User: The target is ferredoxin from Desulfosarcina widdelii.

Target sequence: MSKKKLKVITERCVGCRICELACSMSHFNGAFNYRNGLIRVESNRDFGLNKSIKNIDRPHICIQCDPAPCIEICPVDAFDMNEQLHISIVDQENCIGCEQCINECPYDVMTLCRENEEAKALKCDLCGGEPRCVLYCPVGALVYE

Starting minibinder: GGYYKYFSEDEMLKILIPLFYEFKEEFKNIEEAKEFIRYMKRRSNRKFRRLYRRFLREIDKQQ

Here is the predicted structure of the unmutated complex.
Amino acid sequence: MSKKKLKVITERCVGCRICELACSMSHFNGAFNYRNGLIRVESNRDFGLNKSIKNIDRPHICIQCDPAPCIEICPVDAFDMNEQLHISIVDQENCIGCEQCINECPYDVMTLCRENEEAKALKCDLCGGEPRCVLYCPVGALVYE
Amino acid sequence: GGYYKYFSEDEMLKILIPLFYEFKEEFKNIEEAKEFIRYMKRRSNRKFRRLYRRFLREIDKQQ
């Protein structure tokens, strides 16, 4: 079986940000984290120089980099491979909350989850194989295939 | 997937309601969820600010 990948079809995106909401709600674990979740829509507008206003909306996702800056920078080796999904995830037991991986992510799609005075890094886990960003995108700008 | 080039505000709201219900039981403080939706509204263009305003009203009906 070929492995599935989360992909962006940027030209379909309309900037509704429902994917951000779905991702943040999917990763709520005792303390709601609303800061971009693990998917981030970059919205740009072209004002003043064109005859029409043009919205350019681009979802940014974890592309499972190889080599992965987040894994390489981790001082405690807290990233585990999920063999079924072919992704890396942050081991919540081993993570120390140093934020180095968040700072090194070129797509800025890692976040710090604060829970009961502990802060641990999170990256996309594909919602266990059924990405909610795909499920709730009304325009098919996100696909998992 | 399929083709979804034109979604109305009503159609998008119909997507948001099931999303809220999927995670409703996980909220300990509904006001935090509403604060995030207000944040999304502020980040949105005029069209989607109205969508999220309507979503907030629907959530208020659940209280």

All structures and binding outcomes discussed here are computed rather than measured.

In the first trial, do the binder mutations E22L and F48V bring about stronger predicted binding than that of the starting design?

Reply: No, predicted binding weakens greatly. Binder Glu22 originally forms a salt bridge with target Arg132 and a hydrogen bond to Tyr136, while binder Phe48 covers the target's Val14–Cys16 loop. Leucine cannot make those polar bonds, and valine has less reach. The variant has no reliable modelled placement, and either mutation could be responsible. Both are dropped.

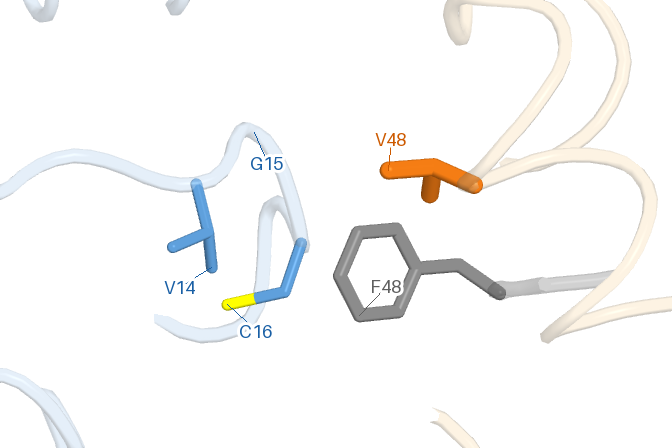
F48V beside target Val14, Gly15 and Cys16, with the old side chain gray, the new one orange and target residues blue. In every panel, a dashed line is a polar contact in that particular model; the text goes by what most predictions agree on, which may be fewer bonds.

User: True or false: with E26I and N45S, the binder is predicted to bind less well than the starting design.

Reply: False; it is predicted to bind about as well. Binder Glu26 only grazes target Phe28, whereas Ile26 packs against it and Met25. Binder Ser45 loses asparagine's faint contacts with target Arg45 and Asn55. The starting design stays.

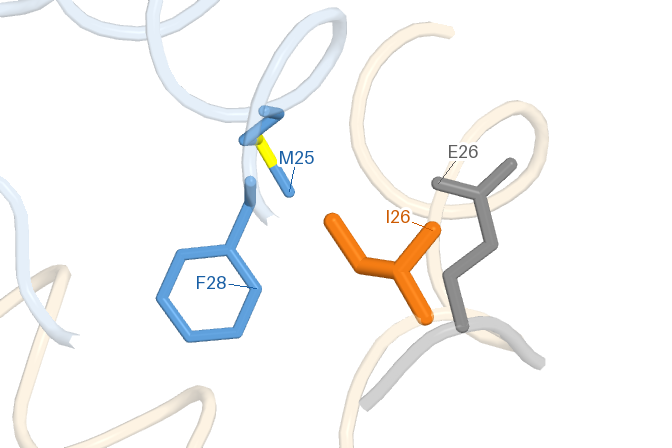
E26I beside target Met25 and Phe28.

User: Choose one label for L19Y: beneficial, detrimental, or neutral.

Reply: Detrimental, and strongly so in the prediction. Leu19, in the binder's first helix, nestles among target Leu21, Ala22, Met25 and Tyr136. With tyrosine, no dependable bound arrangement emerges. Its larger, hydroxyl-tipped ring probably fits this hydrophobic site poorly, and leucine remains.

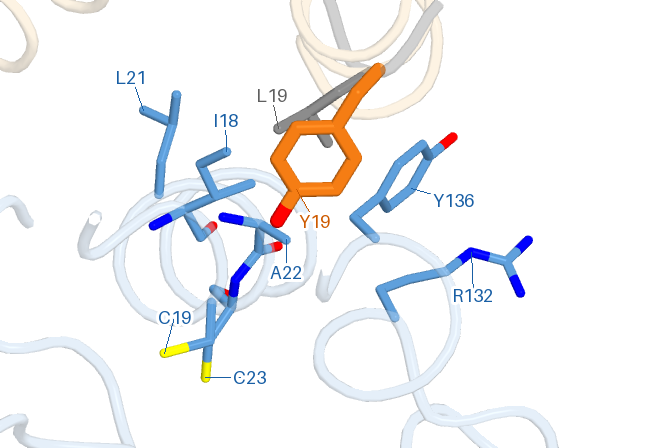
L19Y laid onto the earlier design's pose, near target Leu21, Ala22 and Tyr136.

User: Is predicted binding preserved, improved, or reduced following F23I?

Reply: Reduced, by a wide predicted margin. Binder Phe23, one helical turn beyond Leu19, rests on target Met25 and Ser26. The isoleucine variant cannot be placed with confidence, suggesting that a short, branched side chain cannot stand in for the broad ring. Phe23 stays.

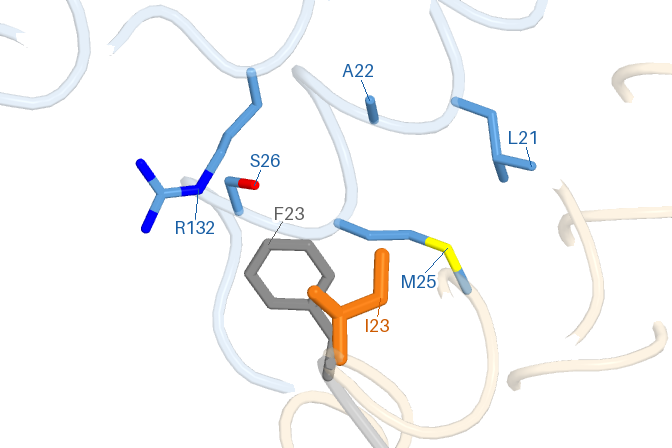
F23I near target Met25, Ser26 and Arg132.

User: Up, down, or flat: predicted binding after S44V?

Reply: Up, in the prediction. Ser44, in a binder loop, just brushes target Arg17, whereas valine packs against it, plausibly using the nonpolar part of that long side chain. The gain comes even though binder Tyr52 loses its hydrogen bond to the backbone of target Ile18. S44V is carried forward.

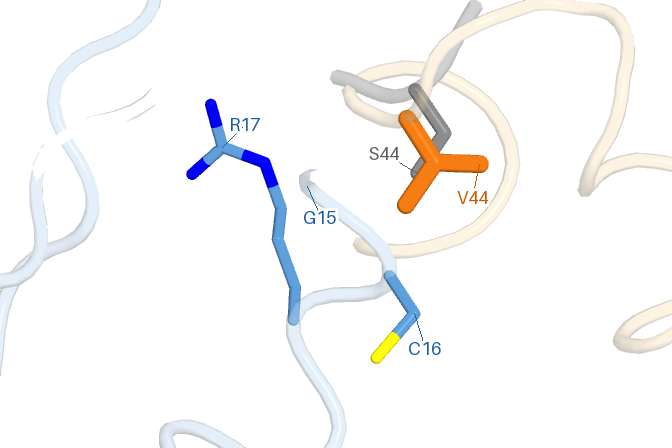
S44V beside target Gly15, Cys16 and Arg17.

User: What's the predicted binding outcome of adding F36I?

Reply: A predicted improvement. Phe36, in the binder's second helix, contacts target Leu21, Ser24, Phe32, Asn33 and Tyr34; Ile36 keeps Leu21 and Tyr34 and picks up Phe28. Binder Glu32 now reaches target Phe28 too, and binder Ile37 meets target Met25. Removing the bulky ring may let this helix settle better. The best design so far now carries S44V and F36I.

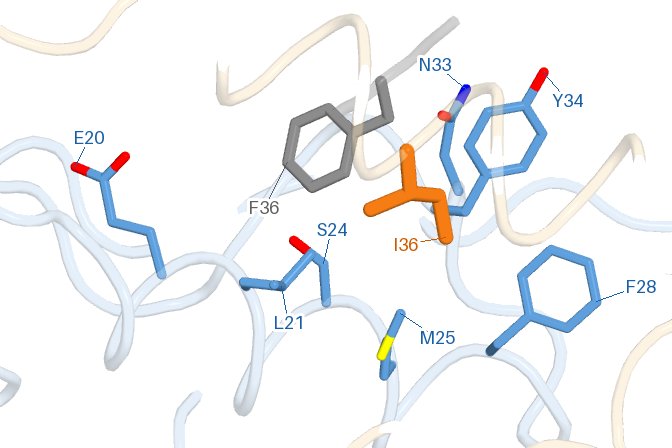
F36I among target Leu21, Ser24, Phe28 and Tyr34.

User: Do F23T and F48M bring about stronger predicted binding than that of the best design so far?

Reply: No, modelled binding weakens sharply. Binder Phe23 here touches target Met25, Ser26 and Arg132, but threonine keeps only Met25. Binder Phe48 spans target Val14 to Cys16, but methionine keeps only Cys16. Both replacements cover less surface than the rings, though their shares of the loss cannot be separated. Neither is kept.

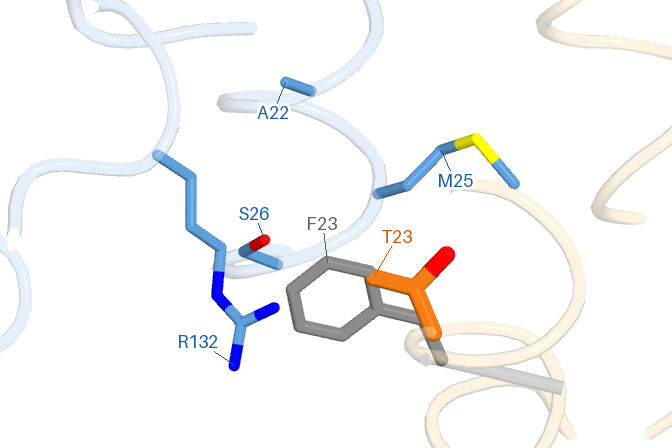
F23T near target Ala22, Met25, Ser26 and Arg132.

User: True or false: with E32R and V44Y, the binder is no longer expected to bind as well as the best design so far.

Reply: True, it is expected to bind far less well. Binder residue 32 leaves target Phe28 and hydrogen-bonds to the backbone of Gly30. Binder Tyr44 finds no lasting contact to replace valine's packing against target Arg17. The whole binder shifts, and its Phe27 also loses target Phe28. Either mutation could drive this, and both are discarded.

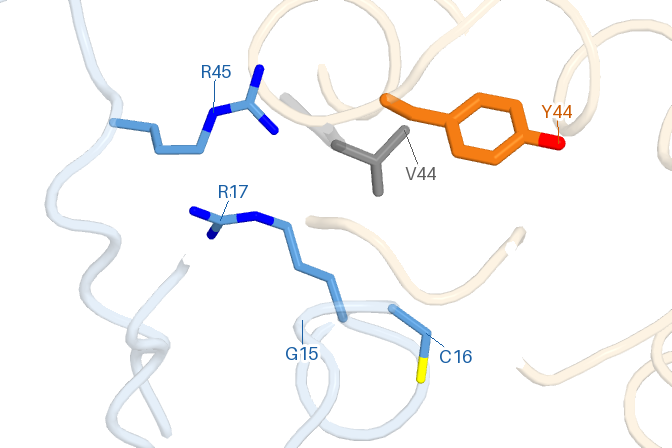
V44Y near target Cys16, Arg17 and Arg45.

User: Choose one label for F23H with F27Y: beneficial, detrimental, or neutral.

Reply: Detrimental to predicted binding. Binder His23 keeps target Met25 and Ser26, even hydrogen-bonding to the latter, but loses Arg132. The binder's loop residue Phe27 lies against target Met25 and Phe28, whereas Tyr27 only skims Met25. The new bond apparently does not repay the lost packing, so both phenylalanines stay.

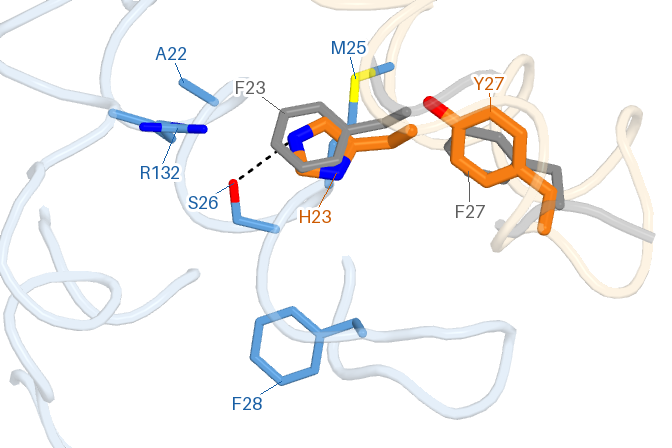
F23H and F27Y near target Met25, Ser26, Phe28 and Arg132.

User: Is predicted binding preserved, improved, or reduced following R43E and V44Y?

Reply: Greatly reduced, as computed. Binder Arg43 forms a salt bridge with target Glu20, and has packing and a backbone hydrogen bond with target Arg17 despite their like charges. Glu43 holds none of these and may be repelled by Glu20. Binder Tyr44 does pack against Arg17 this time, but it also features in the earlier large loss, so glutamate cannot take sole blame. Neither is kept.

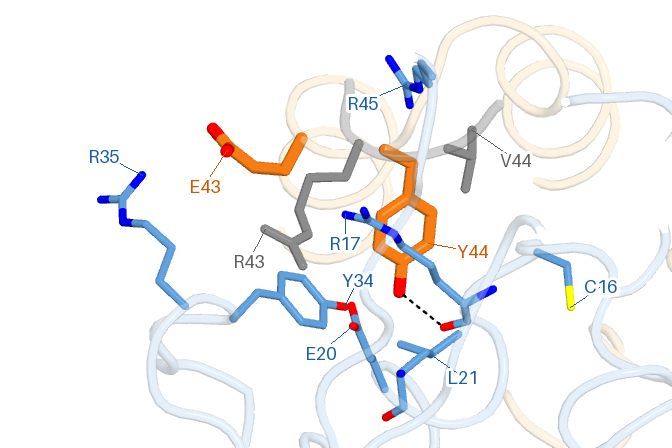
V44Y and R43E near target Arg17, Glu20 and Tyr34.

User: Up, down, or flat: predicted binding after I36M and R43H?

Reply: Flat, in the prediction. Binder Met36 keeps target Leu21 and trades Phe28 and Tyr34 for Ser24 and Met25. Binder His43 gives up the salt bridge to target Glu20 and scarcely reaches Arg17, which binder Met40 now touches. The mutations may each be tolerated or may offset each other. The best design so far is unchanged.

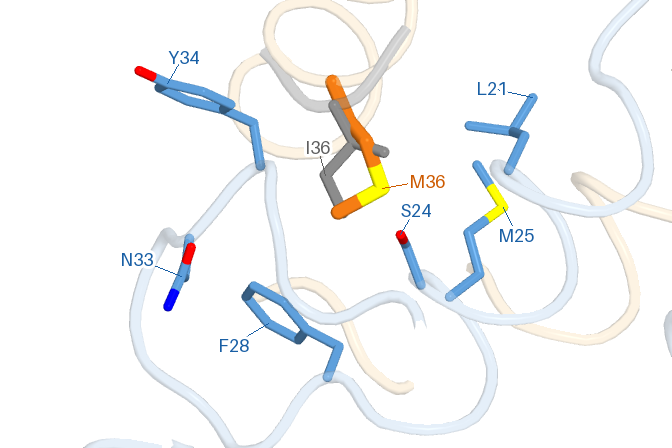
I36M among target Leu21, Ser24, Met25, Phe28 and Tyr34.

User: What's the predicted binding outcome of F20Y with E26K?

Reply: An improvement in predicted binding. Binder Glu26 hydrogen-bonds to target Asn29 in the current design; Lys26 instead packs against target Ser26 and bonds to its backbone, a role suited to a long, flexible hydrogen-bond donor. Binder residue 20 has no stable target contact before or after. Lysine offers the more visible explanation, but an indirect effect of tyrosine remains possible. Both join S44V and F36I.

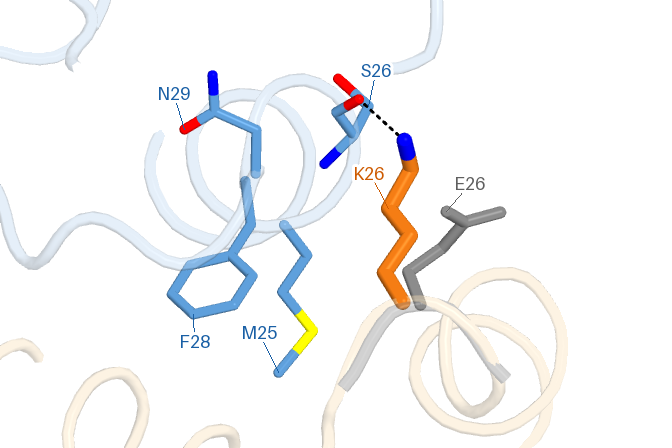
E26K near target Ser26, Phe28 and Asn29.

User: Does R43A bring about stronger predicted binding than that of the best design so far?

Reply: No; predicted binding roughly matches it. Binder Ala43 loses the salt bridge with target Glu20 and the packing against Arg17, but keeps the backbone hydrogen bond. It also removes a positive charge beside Arg17, and binder Met40 gains contact there. The salt bridge therefore seems to offer little net benefit. With no gain, Arg43 stays.

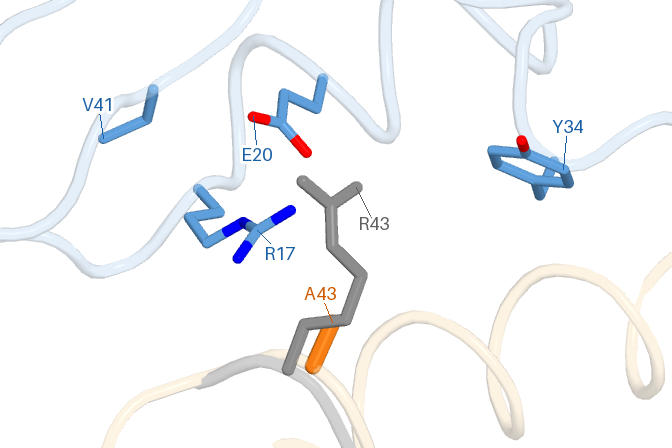
R43A near target Arg17 and Glu20.

User: True or false: with E35A and R43K, predicted binding falls below that of the best design so far.

Reply: False; predicted binding is about as good. Binder Lys43 preserves the salt bridge with target Glu20 and the packing against Arg17, though not the backbone hydrogen bond. Binder Glu35 leans on target Phe32, while Ala35 only brushes Tyr34, so that packing appears dispensable. Neither mutation is adopted.

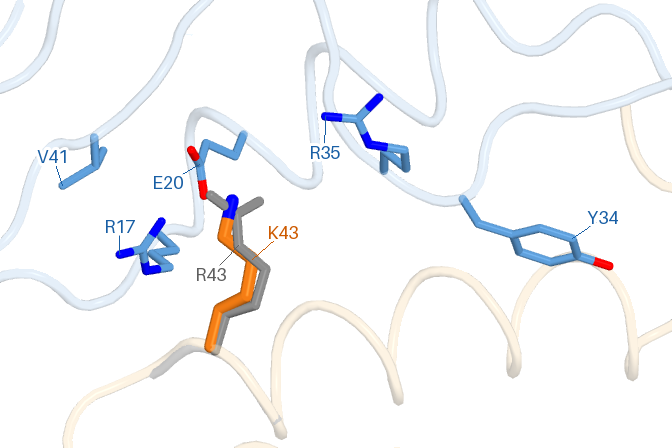
R43K near target Arg17, Glu20 and Tyr34.

User: Choose one label for M12F with Y39V: beneficial, detrimental, or neutral.

Reply: Neutral for predicted binding. Binder Met12 touches target Pro138, and Phe12 adds Val14, Cys16 and Ile18. Binder Tyr39 packs against target Tyr34 and bonds to its backbone, whereas Val39 merely grazes Phe32. A gain at one site may cancel a loss at the other, but neither is tested alone. Neither is carried forward.

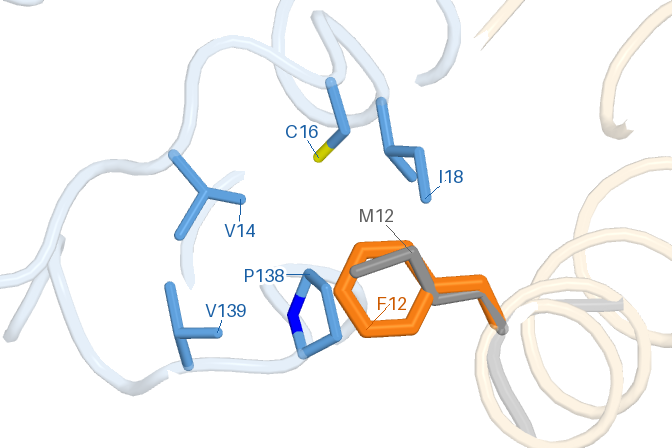
M12F among target Val14, Cys16, Ile18 and Pro138.

User: Is predicted binding preserved, improved, or reduced following I36L?

Reply: Preserved, as modelled. Binder Ile36 here contacts target Phe28 and Tyr34; leucine keeps Tyr34 and exchanges Phe28 for Leu21, Ser24 and Met25. Together with the methionine trial, this suggests that several nonaromatic hydrophobic side chains suit the site. Ile36 remains.

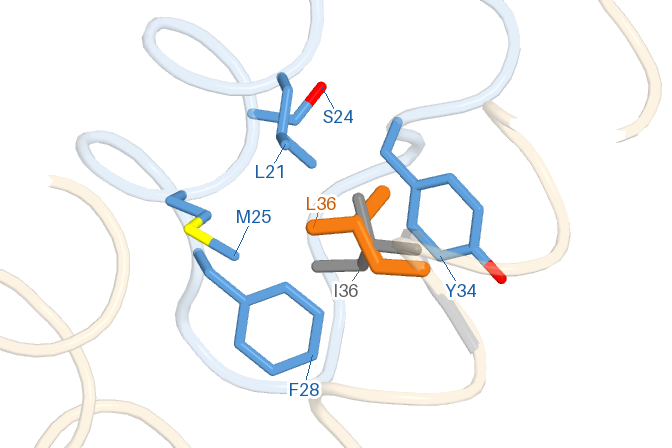
I36L among target Leu21, Ser24, Met25, Phe28 and Tyr34.

User: Up, down, or flat: predicted binding after I37Q?

Reply: Down, in the prediction. Binder Ile37 sits against target Met25, while glutamine makes no persistent contact. Binder Lys26 also changes partners, and binder Phe23 loses target Arg132. A polar amide is probably a poorer neighbour for the hydrophobic methionine, and Ile37 stays.

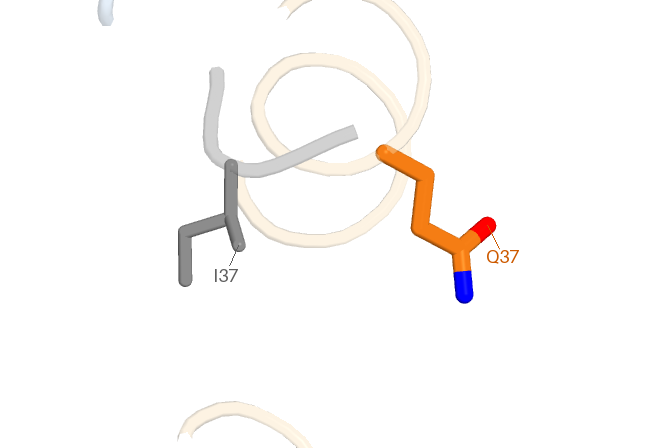
I37Q with the old binder laid onto the new pose, and no target residue close enough to be drawn.

User: What's the predicted binding outcome of M40R with Y52M?

Reply: A large predicted reduction. Binder Met40 lies against target Glu20 and Leu21, and binder Tyr52 hydrogen-bonds to the backbone of target Cys16. The variant's placement is too uncertain to show new contacts. Arginine may bring charge too near hydrophobic Leu21, and methionine lacks tyrosine's hydroxyl, but the cause is unresolved. Both are dropped.

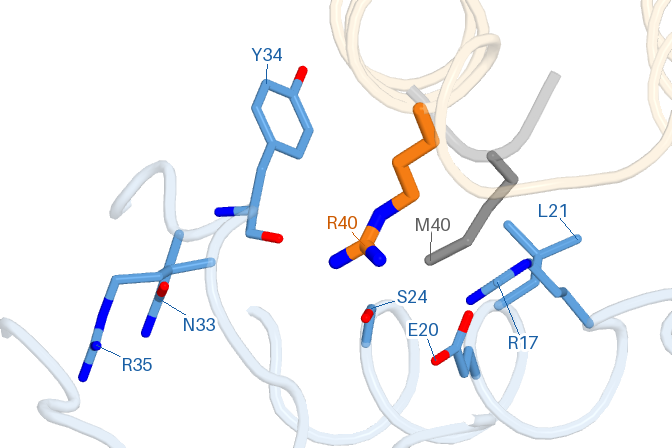
M40R laid onto the earlier design's pose, near target Arg17, Glu20 and Leu21.

User: Does E32H bring about stronger predicted binding than that of the best design so far?

Reply: No, predicted binding weakens. Binder Glu32 rests on target Phe28; histidine instead touches Gly30 and Phe32, bonding to the Gly30 backbone. Binder Phe27 and Ile36 lose Phe28 as well. As with arginine earlier, gaining Gly30 seems a poor exchange for uncovering that ring. Glu32 stays.

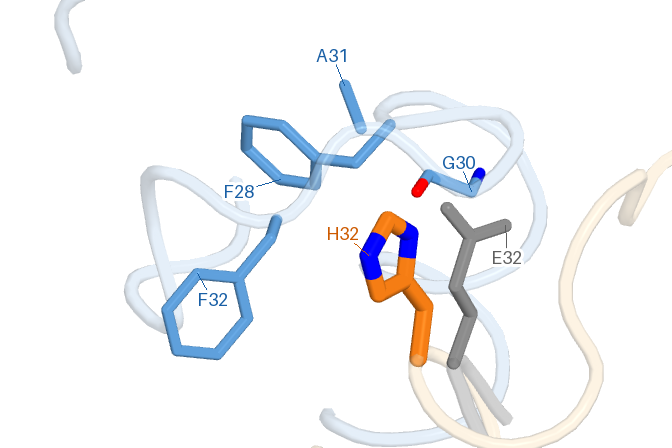
E32H near target Phe28, Gly30 and Phe32.

User: Which design is best overall?

Reply: The one carrying F20Y, E26K, F36I and S44V. It is predicted to bind far better than the starting design, and its interface is modelled with confidence.

Final sequence: GGYYKYFSEDEMLKILIPLYYEFKEKFKNIEEAKEIIRYMKRRVNRKFRRLYRRFLREIDKQQ

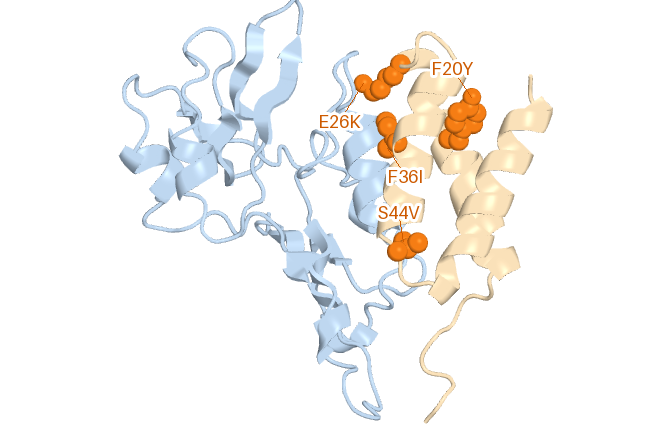
The whole final complex, with the target pale blue, the binder pale orange and side chains that differ from the start as orange spheres.

User: What does this target want from a binder?

Reply: The predictions favor well-fitted hydrophobic packing around target Leu21, Ala22 and Met25. Single mutations give the clearest support to a compact leucine at binder position 19, a phenylalanine ring at 23 and a nonpolar isoleucine at 37. At binder position 36, isoleucine does better than phenylalanine, with leucine about equal to isoleucine. At 44, a small hydrophobic valine suits target Arg17. Binder Glu32 is favored too, apparently helping Phe27 and Ile36 keep target Phe28 covered.

Paired mutations give less certain support to binder Glu22 for polar bonds with target Arg132 and Tyr136, binder Lys26 for the backbone of target Ser26, binder Met40 against target Leu21, and binder Phe48 and Tyr52 along the target's Val14–Cys16 loop. Binder position 43 tolerates losing its salt bridge.

The predictions argue against enlarging binder Leu19 to tyrosine, shrinking Phe23, making Ile37 polar, or putting histidine or arginine at 32. Tyrosine at 44 and glutamate at 43 are also suspect, though seen only in pairs. Above all, they favor keeping close nonpolar packing over trading it for an extra hydrogen bond.